Student: The target is the UPF0102 protein SO_0299 from Gammaproteobacteria, with this sequence: MTLGQQAESLAQSYLEQQGLSFVERNVRYPFGEIDLVMRHKKYWVFVEVKYRSANQFGGAIQALSKAQIGRIRMAASHYLQSHKLDVPCRFDVVAIEDTQIQWLVDAF

The starting nanobody is: QLQLVESGGGLVQAGGSMRLSCAASRNFPAFYIGWHRQAPGKQRELVAKIFLGEISYADSVKGRFTISRDNTKNTVYLQMNSLKVEDTAVYYCAAVLYLDFKPYWGQGTQVTVSS

Computed backbone of the complex, before any changes:
Amino acid sequence: MTLGQQAESLAQSYLEQQGLSFVERNVRYPFGEIDLVMRHKKYWVFVEVKYRSANQFGGAIQALSKAQIGRIRMAASHYLQSHKLDVPCRFDVVAIEDTQIQWLVDAF
Amino acid sequence: QLQLVESGGGLVQAGGSMRLSCAASRNFPAFYIGWHRQAPGKQRELVAKIFLGEISYADSVKGRFTISRDNTKNTVYLQMNSLKVEDTAVYYCAAVLYLDFKPYWGQGTQVTVSS
């Protein structure tokens, strides 16, 4: 299992403990991708997982660019359309940094 | 809930070796395991870690220190070789469990390196 896959698995477990339900991971389109699809009450929650690699001893996790946000939004829109879902959604970020997990609800 | 107890510290001559142990009170499936140290008058700094299964080290200790884990003994080690006076500090182990998501810290063990 790659580091990215482990980080996504950890983020999924963390969010499940916070009361969210897992739908699927690694939704990929030519124009964008979604790390995790979760549900919370009526919301469909699209989650971007960020983590510090082993090569970044003491470095900071970088913020998402406008382009990355745009790709995630396009992927989520297509996901909802293709599954015929007319539901409220939101975009969360889970950042994993050594001893800390930061969950940013409705991050963009 | 989880208790971590460091041992193995003490006085050692420069150039010597020492192995620190961090014994856990129970099985501890952790995504983060680390050794930190705090020298007098300085902030606590990370020395070595196992993060999501990957091992890494501070530049100041690379090639001299090795972090390892023995799951059968619920124990984490820090093997310290070629010790320098600058390595003098209180050493703390820390872990964050998969289901707890809170850091646990030991009480620390003093390492003193004399010239």

Tutor: All the structures and outcomes we discuss are computed predictions, not laboratory measurements.

Student: Numbering each chain sequentially, the first candidate carries F101M in the binder's CDR3. What does it do?

Tutor: F101 rests against the target's helix residues L10, S13, Y14 and Q17, and its strand residue I101. Methionine is predicted to bind worse than the parent, meaning the best design so far. The candidate has no reliable pose, but a flexible chain plausibly covers this patch less well than a flat ring.

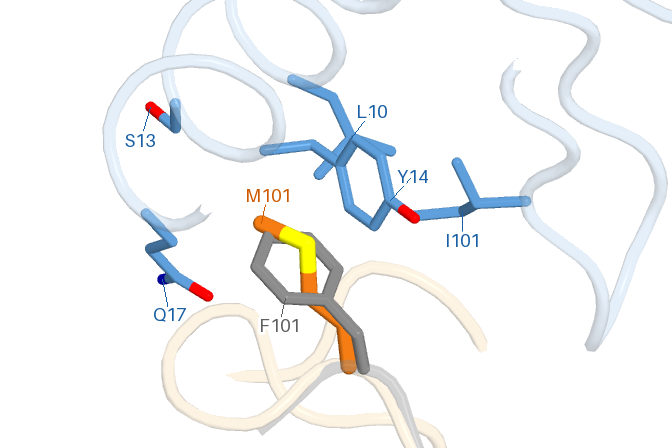
F101M is shown by target L10, S13, Y14, Q17 and I101, with the old side chain gray, the new one orange and target residues blue. In every panel, a dashed line is a polar contact in that particular model; the discussion ignores those that don't recur across predictions.

Student: What about F101G?

Tutor: This replaces the same ring against the target's helix, and computed binding goes down sharply. No confident placement emerges, and glycine presumably leaves the patch uncovered.

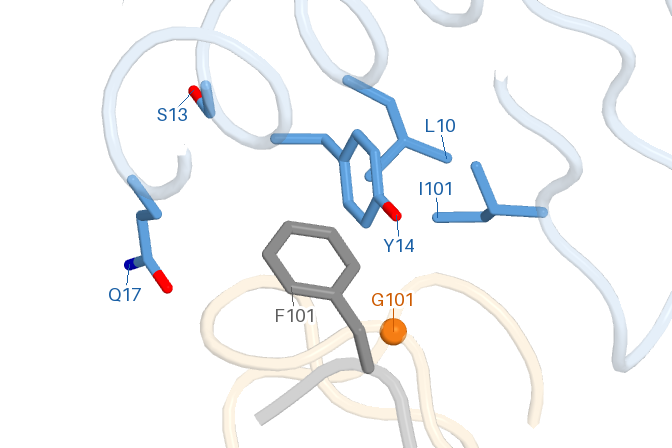
F101G is shown beside target L10, S13, Y14, Q17 and I101.

Student: How does F31L, in CDR1, fare?

Tutor: F31 touches the target's L10 and I101. Leucine brings a large predicted loss. Its contacts are uncertain, but since leucine is also hydrophobic, the ring's size or shape probably matters.

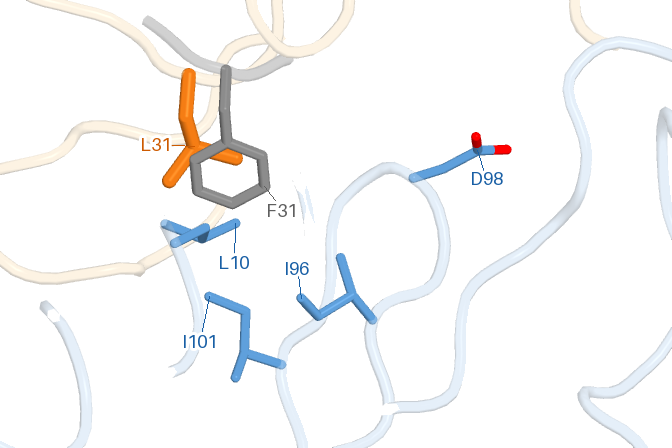
F31L is shown with target L10, I96, D98 and I101.

Student: And L99S, in CDR3?

Tutor: L99 makes a backbone hydrogen bond to the target's Q17. Serine is predicted to be beneficial, so this candidate becomes the parent. The bond persists, so the contacts don't explain the gain. Perhaps a small polar group suits a position where leucine has nothing on the target to nestle against.

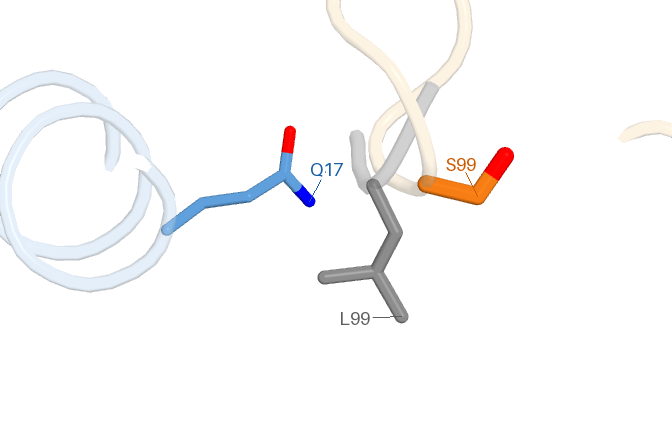
L99S is shown next to target Q17.

Student: What happens with F51Y, in CDR2?

Tutor: In this parent, F51 leans on the target's strand residue I96. Tyrosine comes out far behind in the prediction, without a dependable pose. It adds only a hydroxyl, which suggests that the site has little tolerance for extra length or polarity.

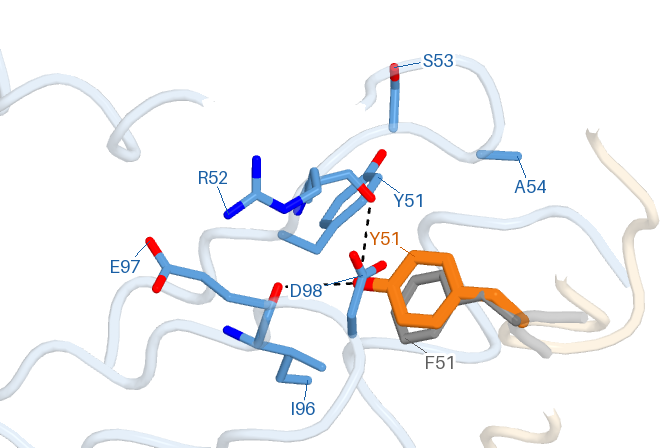
F51Y is shown among target residues including Y51, R52, I96 and D98.

Student: What does V96L do in CDR3?

Tutor: V96 sits against T99 in a target loop. Leucine is predicted to be strongly deleterious. There is no trustworthy structure to inspect, but its longer side chain may not fit where the compact, beta-branched valine does.

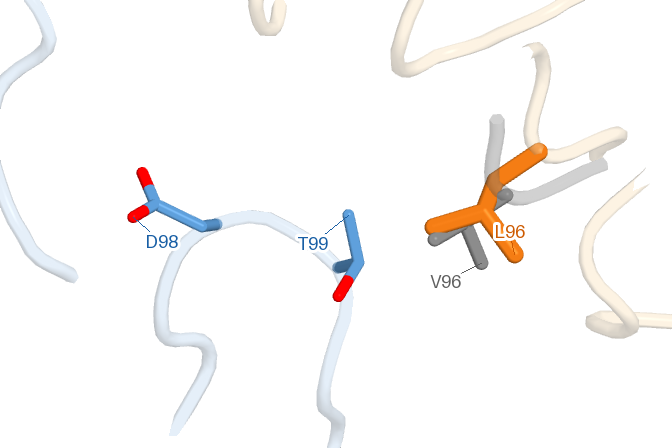
V96L is shown near target D98 and T99.

Student: How about S99D?

Tutor: The parent's S99 holds the backbone hydrogen bond to the target's Q17. Aspartate is predicted to bind worse, so serine stays. The bond survives and cannot account for the difference, though a negative charge may be less welcome here than a neutral group.

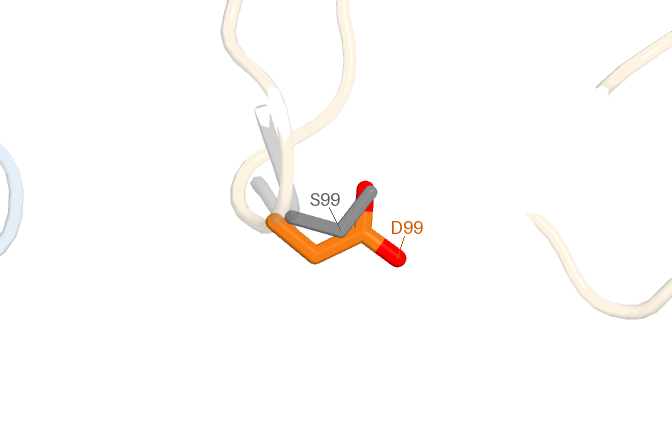
S99D is shown with no target residue close enough to draw.

Student: And F101L?

Tutor: F101 still spans the target's L10, S13, Y14, Q17 and I101. Leucine gives a large predicted loss, and the binder cannot be placed with confidence. Taken with methionine and glycine, this suggests that the patch needs a broad aromatic face and that hydrophobicity alone is insufficient.

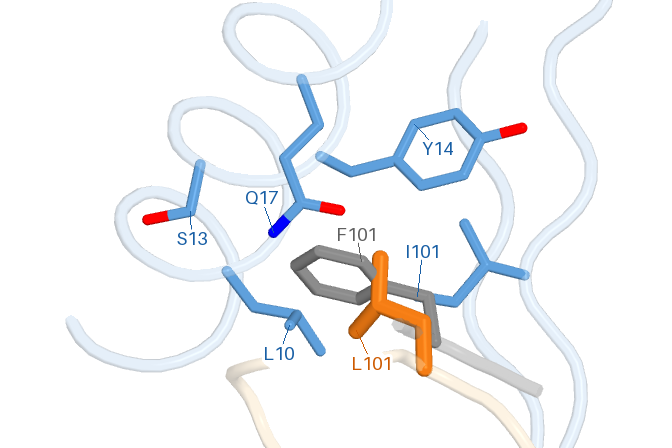
F101L is shown against target L10, S13, Y14, Q17 and I101.

Student: What comes of the CDR1 substitution Y32S?

Tutor: Y32 lies against the target's loop residues D98 and T99. Computed binding drops steeply. The new arrangement is unresolved, but serine is probably too short to cover that loop.

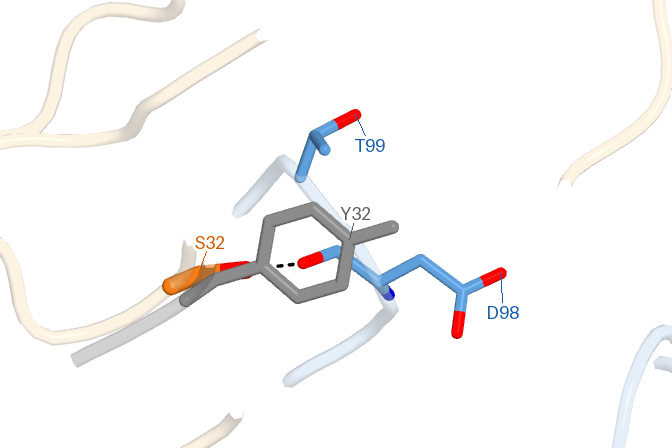
Y32S is shown beside target D98 and T99.

Student: What about K49D, in CDR2?

Tutor: K49 contacts the target's F57 and forms a salt bridge with its D98. Aspartate is predicted to bind far worse. No convincing pose results, but reversing the charge would be expected to turn attraction to D98 into repulsion, and the shorter chain may also miss F57.

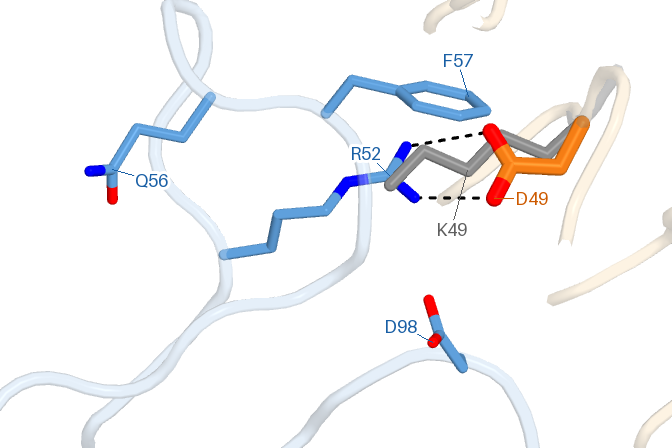
K49D is shown with target R52, Q56, F57 and D98.

Student: And L52G, in the same loop?

Tutor: L52 fits against the target's helix at L3, Q6 and A7. This candidate falls far behind in the prediction. Its placement is uncertain, though glycine likely gives up that packing and may loosen CDR2 as well.

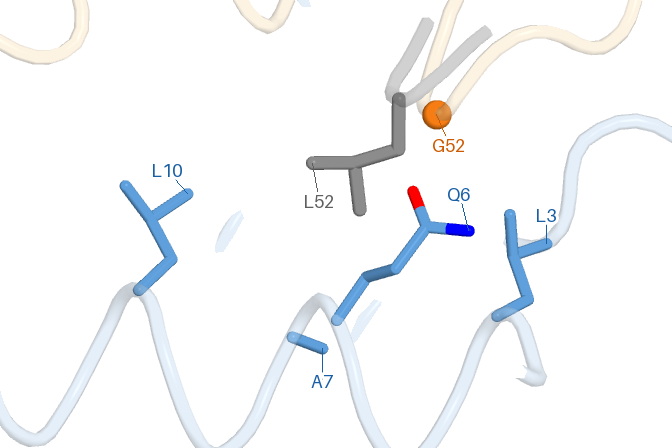
L52G is shown by target L3, Q6, A7 and L10.

Student: How does A58L compare with the parent?

Tutor: A58, also in CDR2, touches the target's loop residue F57. Computed binding goes up, and A58L joins L99S in the new parent. Leucine meets the same F57, and its larger hydrophobic side chain probably covers more of the ring.

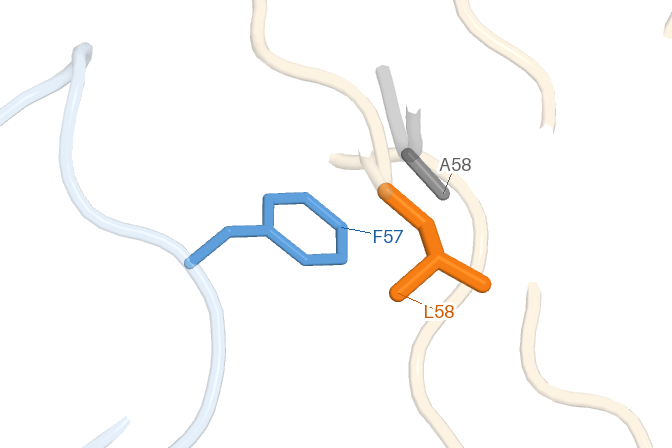
A58L is shown next to target F57.

Student: What does E54A do?

Tutor: The binder's E54, in CDR2, only grazes the target's L3 and A54. The substitution is predicted to be deleterious, so glutamate stays. The new alanine just brushes target A54. Elsewhere, binder K49 gains a hydrogen bond to the backbone of target Q56, while binder F51, S56 and W105 lose contact with target L3, F57 and T99, respectively. The cost may therefore come from a shift across the interface.

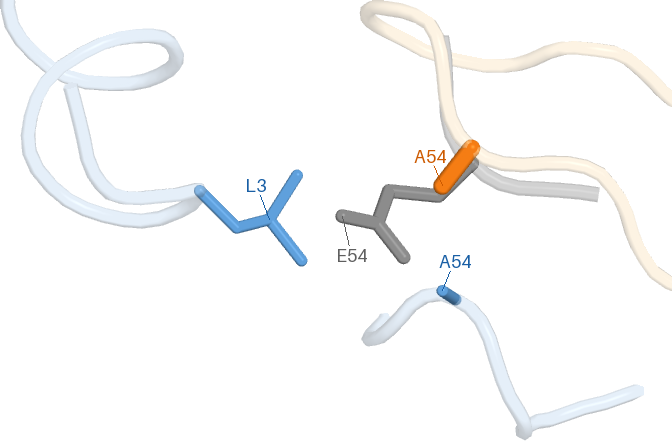
E54A is shown near target L3 and A54.

Student: How does S99D fare with A58L present?

Tutor: S99 still makes its backbone hydrogen bond to the target's Q17. Aspartate is again a predicted loss. That bond remains, binder L52 gains a backbone hydrogen bond to target Q6, and binder W105 loses contact with target T99. These changes offer no clear cause, but the same result in both parents suggests that aspartate itself is unsuitable.

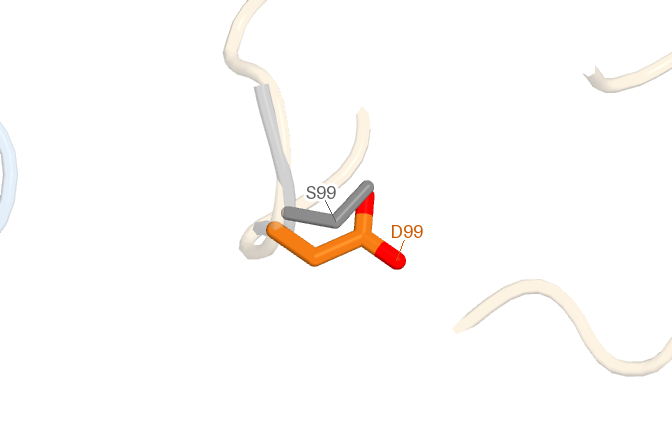
S99D is shown in the A58L background, with no target residue near enough to draw.

Student: What happens with Y32R?

Tutor: Y32 rests on the target's D98 and T99. Arginine is predicted to be strongly deleterious, and no reliable complex emerges. A positive charge near D98 might look attractive, but it apparently cannot replace the packing of the tyrosine ring.

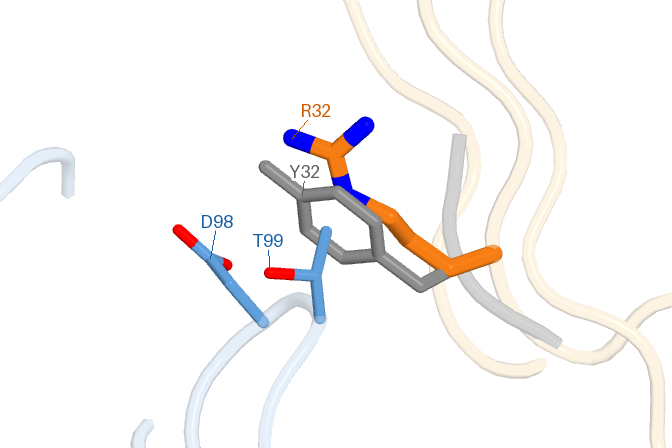
Y32R is shown with target D98 and T99.

Student: And Y32G?

Tutor: The same tyrosine against target D98 and T99 is replaced, and the candidate is predicted to bind much worse. Its contacts cannot be assigned. Serine, arginine and glycine all lack an aromatic ring, which may be their shared problem.

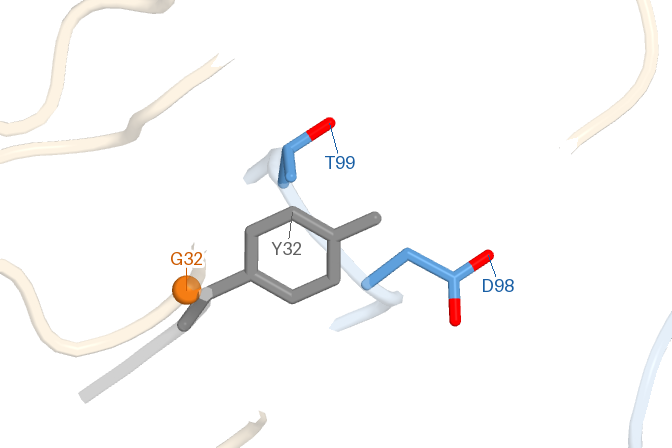
Y32G is shown by target D98 and T99.

Student: What about F31Y?

Tutor: F31 contacts the target's L10 and I101. Tyrosine comes out ahead in the prediction and is carried into the parent. Y31 keeps L10 but no longer touches I101, while binder S56 gains contact with target A54. Keeping a ring probably distinguishes tyrosine from leucine here. Its advantage over phenylalanine is less clear, since the hydroxyl makes no modelled hydrogen bond to the target.

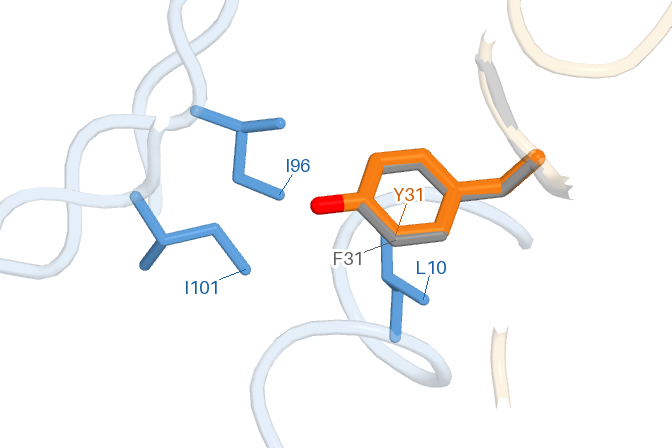
F31Y is shown beside target L10, I96 and I101.

Student: How does F51Y do in this parent?

Tutor: F51 now lies against the target's L3, Y51 and I96. Computed binding again goes down sharply. The new tyrosine hydrogen-bonds to the backbones of target R52 and I96 and presses against R52, I96 and D98, but leaves target L3 and Y51. Binder L52 trades its packing against target Q6 for a backbone hydrogen bond, and binder S56 loses target A54. The added bonds apparently do not repay the lost packing and the cost of taking a hydroxyl out of water.

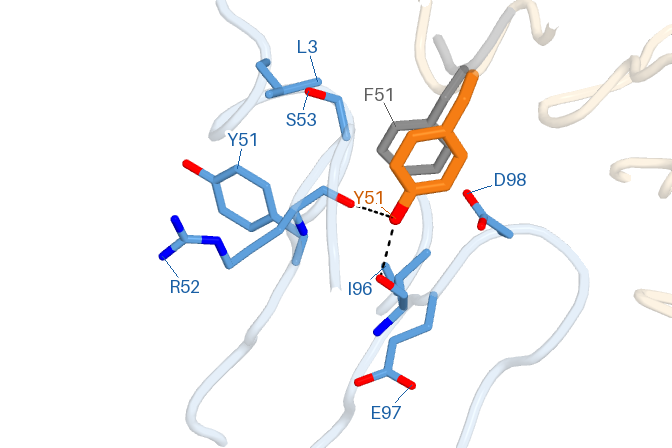
F51Y is shown among target residues including L3, Y51, R52, I96 and D98.

Student: Which candidate is best overall?

Tutor: The one combining F31Y, A58L and L99S. It is predicted to bind far better than the starting nanobody, with moderate confidence in the modelled interface. Its sequence is: QLQLVESGGGLVQAGGSMRLSCAASRNFPAYYIGWHRQAPGKQRELVAKIFLGEISYLDSVKGRFTISRDNTKNTVYLQMNSLKVEDTAVYYCAAVLYSDFKPYWGQGTQVTVSS

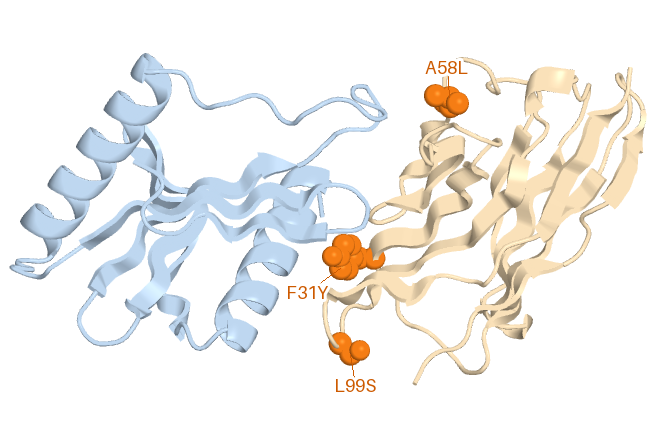
The final complex is shown with the target pale blue, the binder pale orange and the side chains changed by F31Y, A58L and L99S as orange spheres.

Student: So what does this target want from a binder?

Tutor: The predictions favor aromatic rings at the main packing sites. Binder F101 covers the target's helix around L10 and Y14, Y31 also meets L10, and Y32 lies on the loop at D98 and T99. Binder position 51 does better with phenylalanine than tyrosine against target L3, Y51 and I96.

Around these rings, they favor leucine at binder position 52 against the helix, leucine at 58 against target F57, a compact valine at 96 against target T99, and a positive lysine at 49 to pair with target D98. Small, neutral serine is preferred at binder position 99, and glutamate over alanine at 54. Binder L46 and Y98 touch target F57 and L10, respectively, but no candidate tests them.

The binder changes they disfavor are removing the rings at 31, 32 or 101, adding a hydroxyl at 51, stripping the side chain from 52, lengthening 96 to leucine, and placing aspartate at 49 or 99.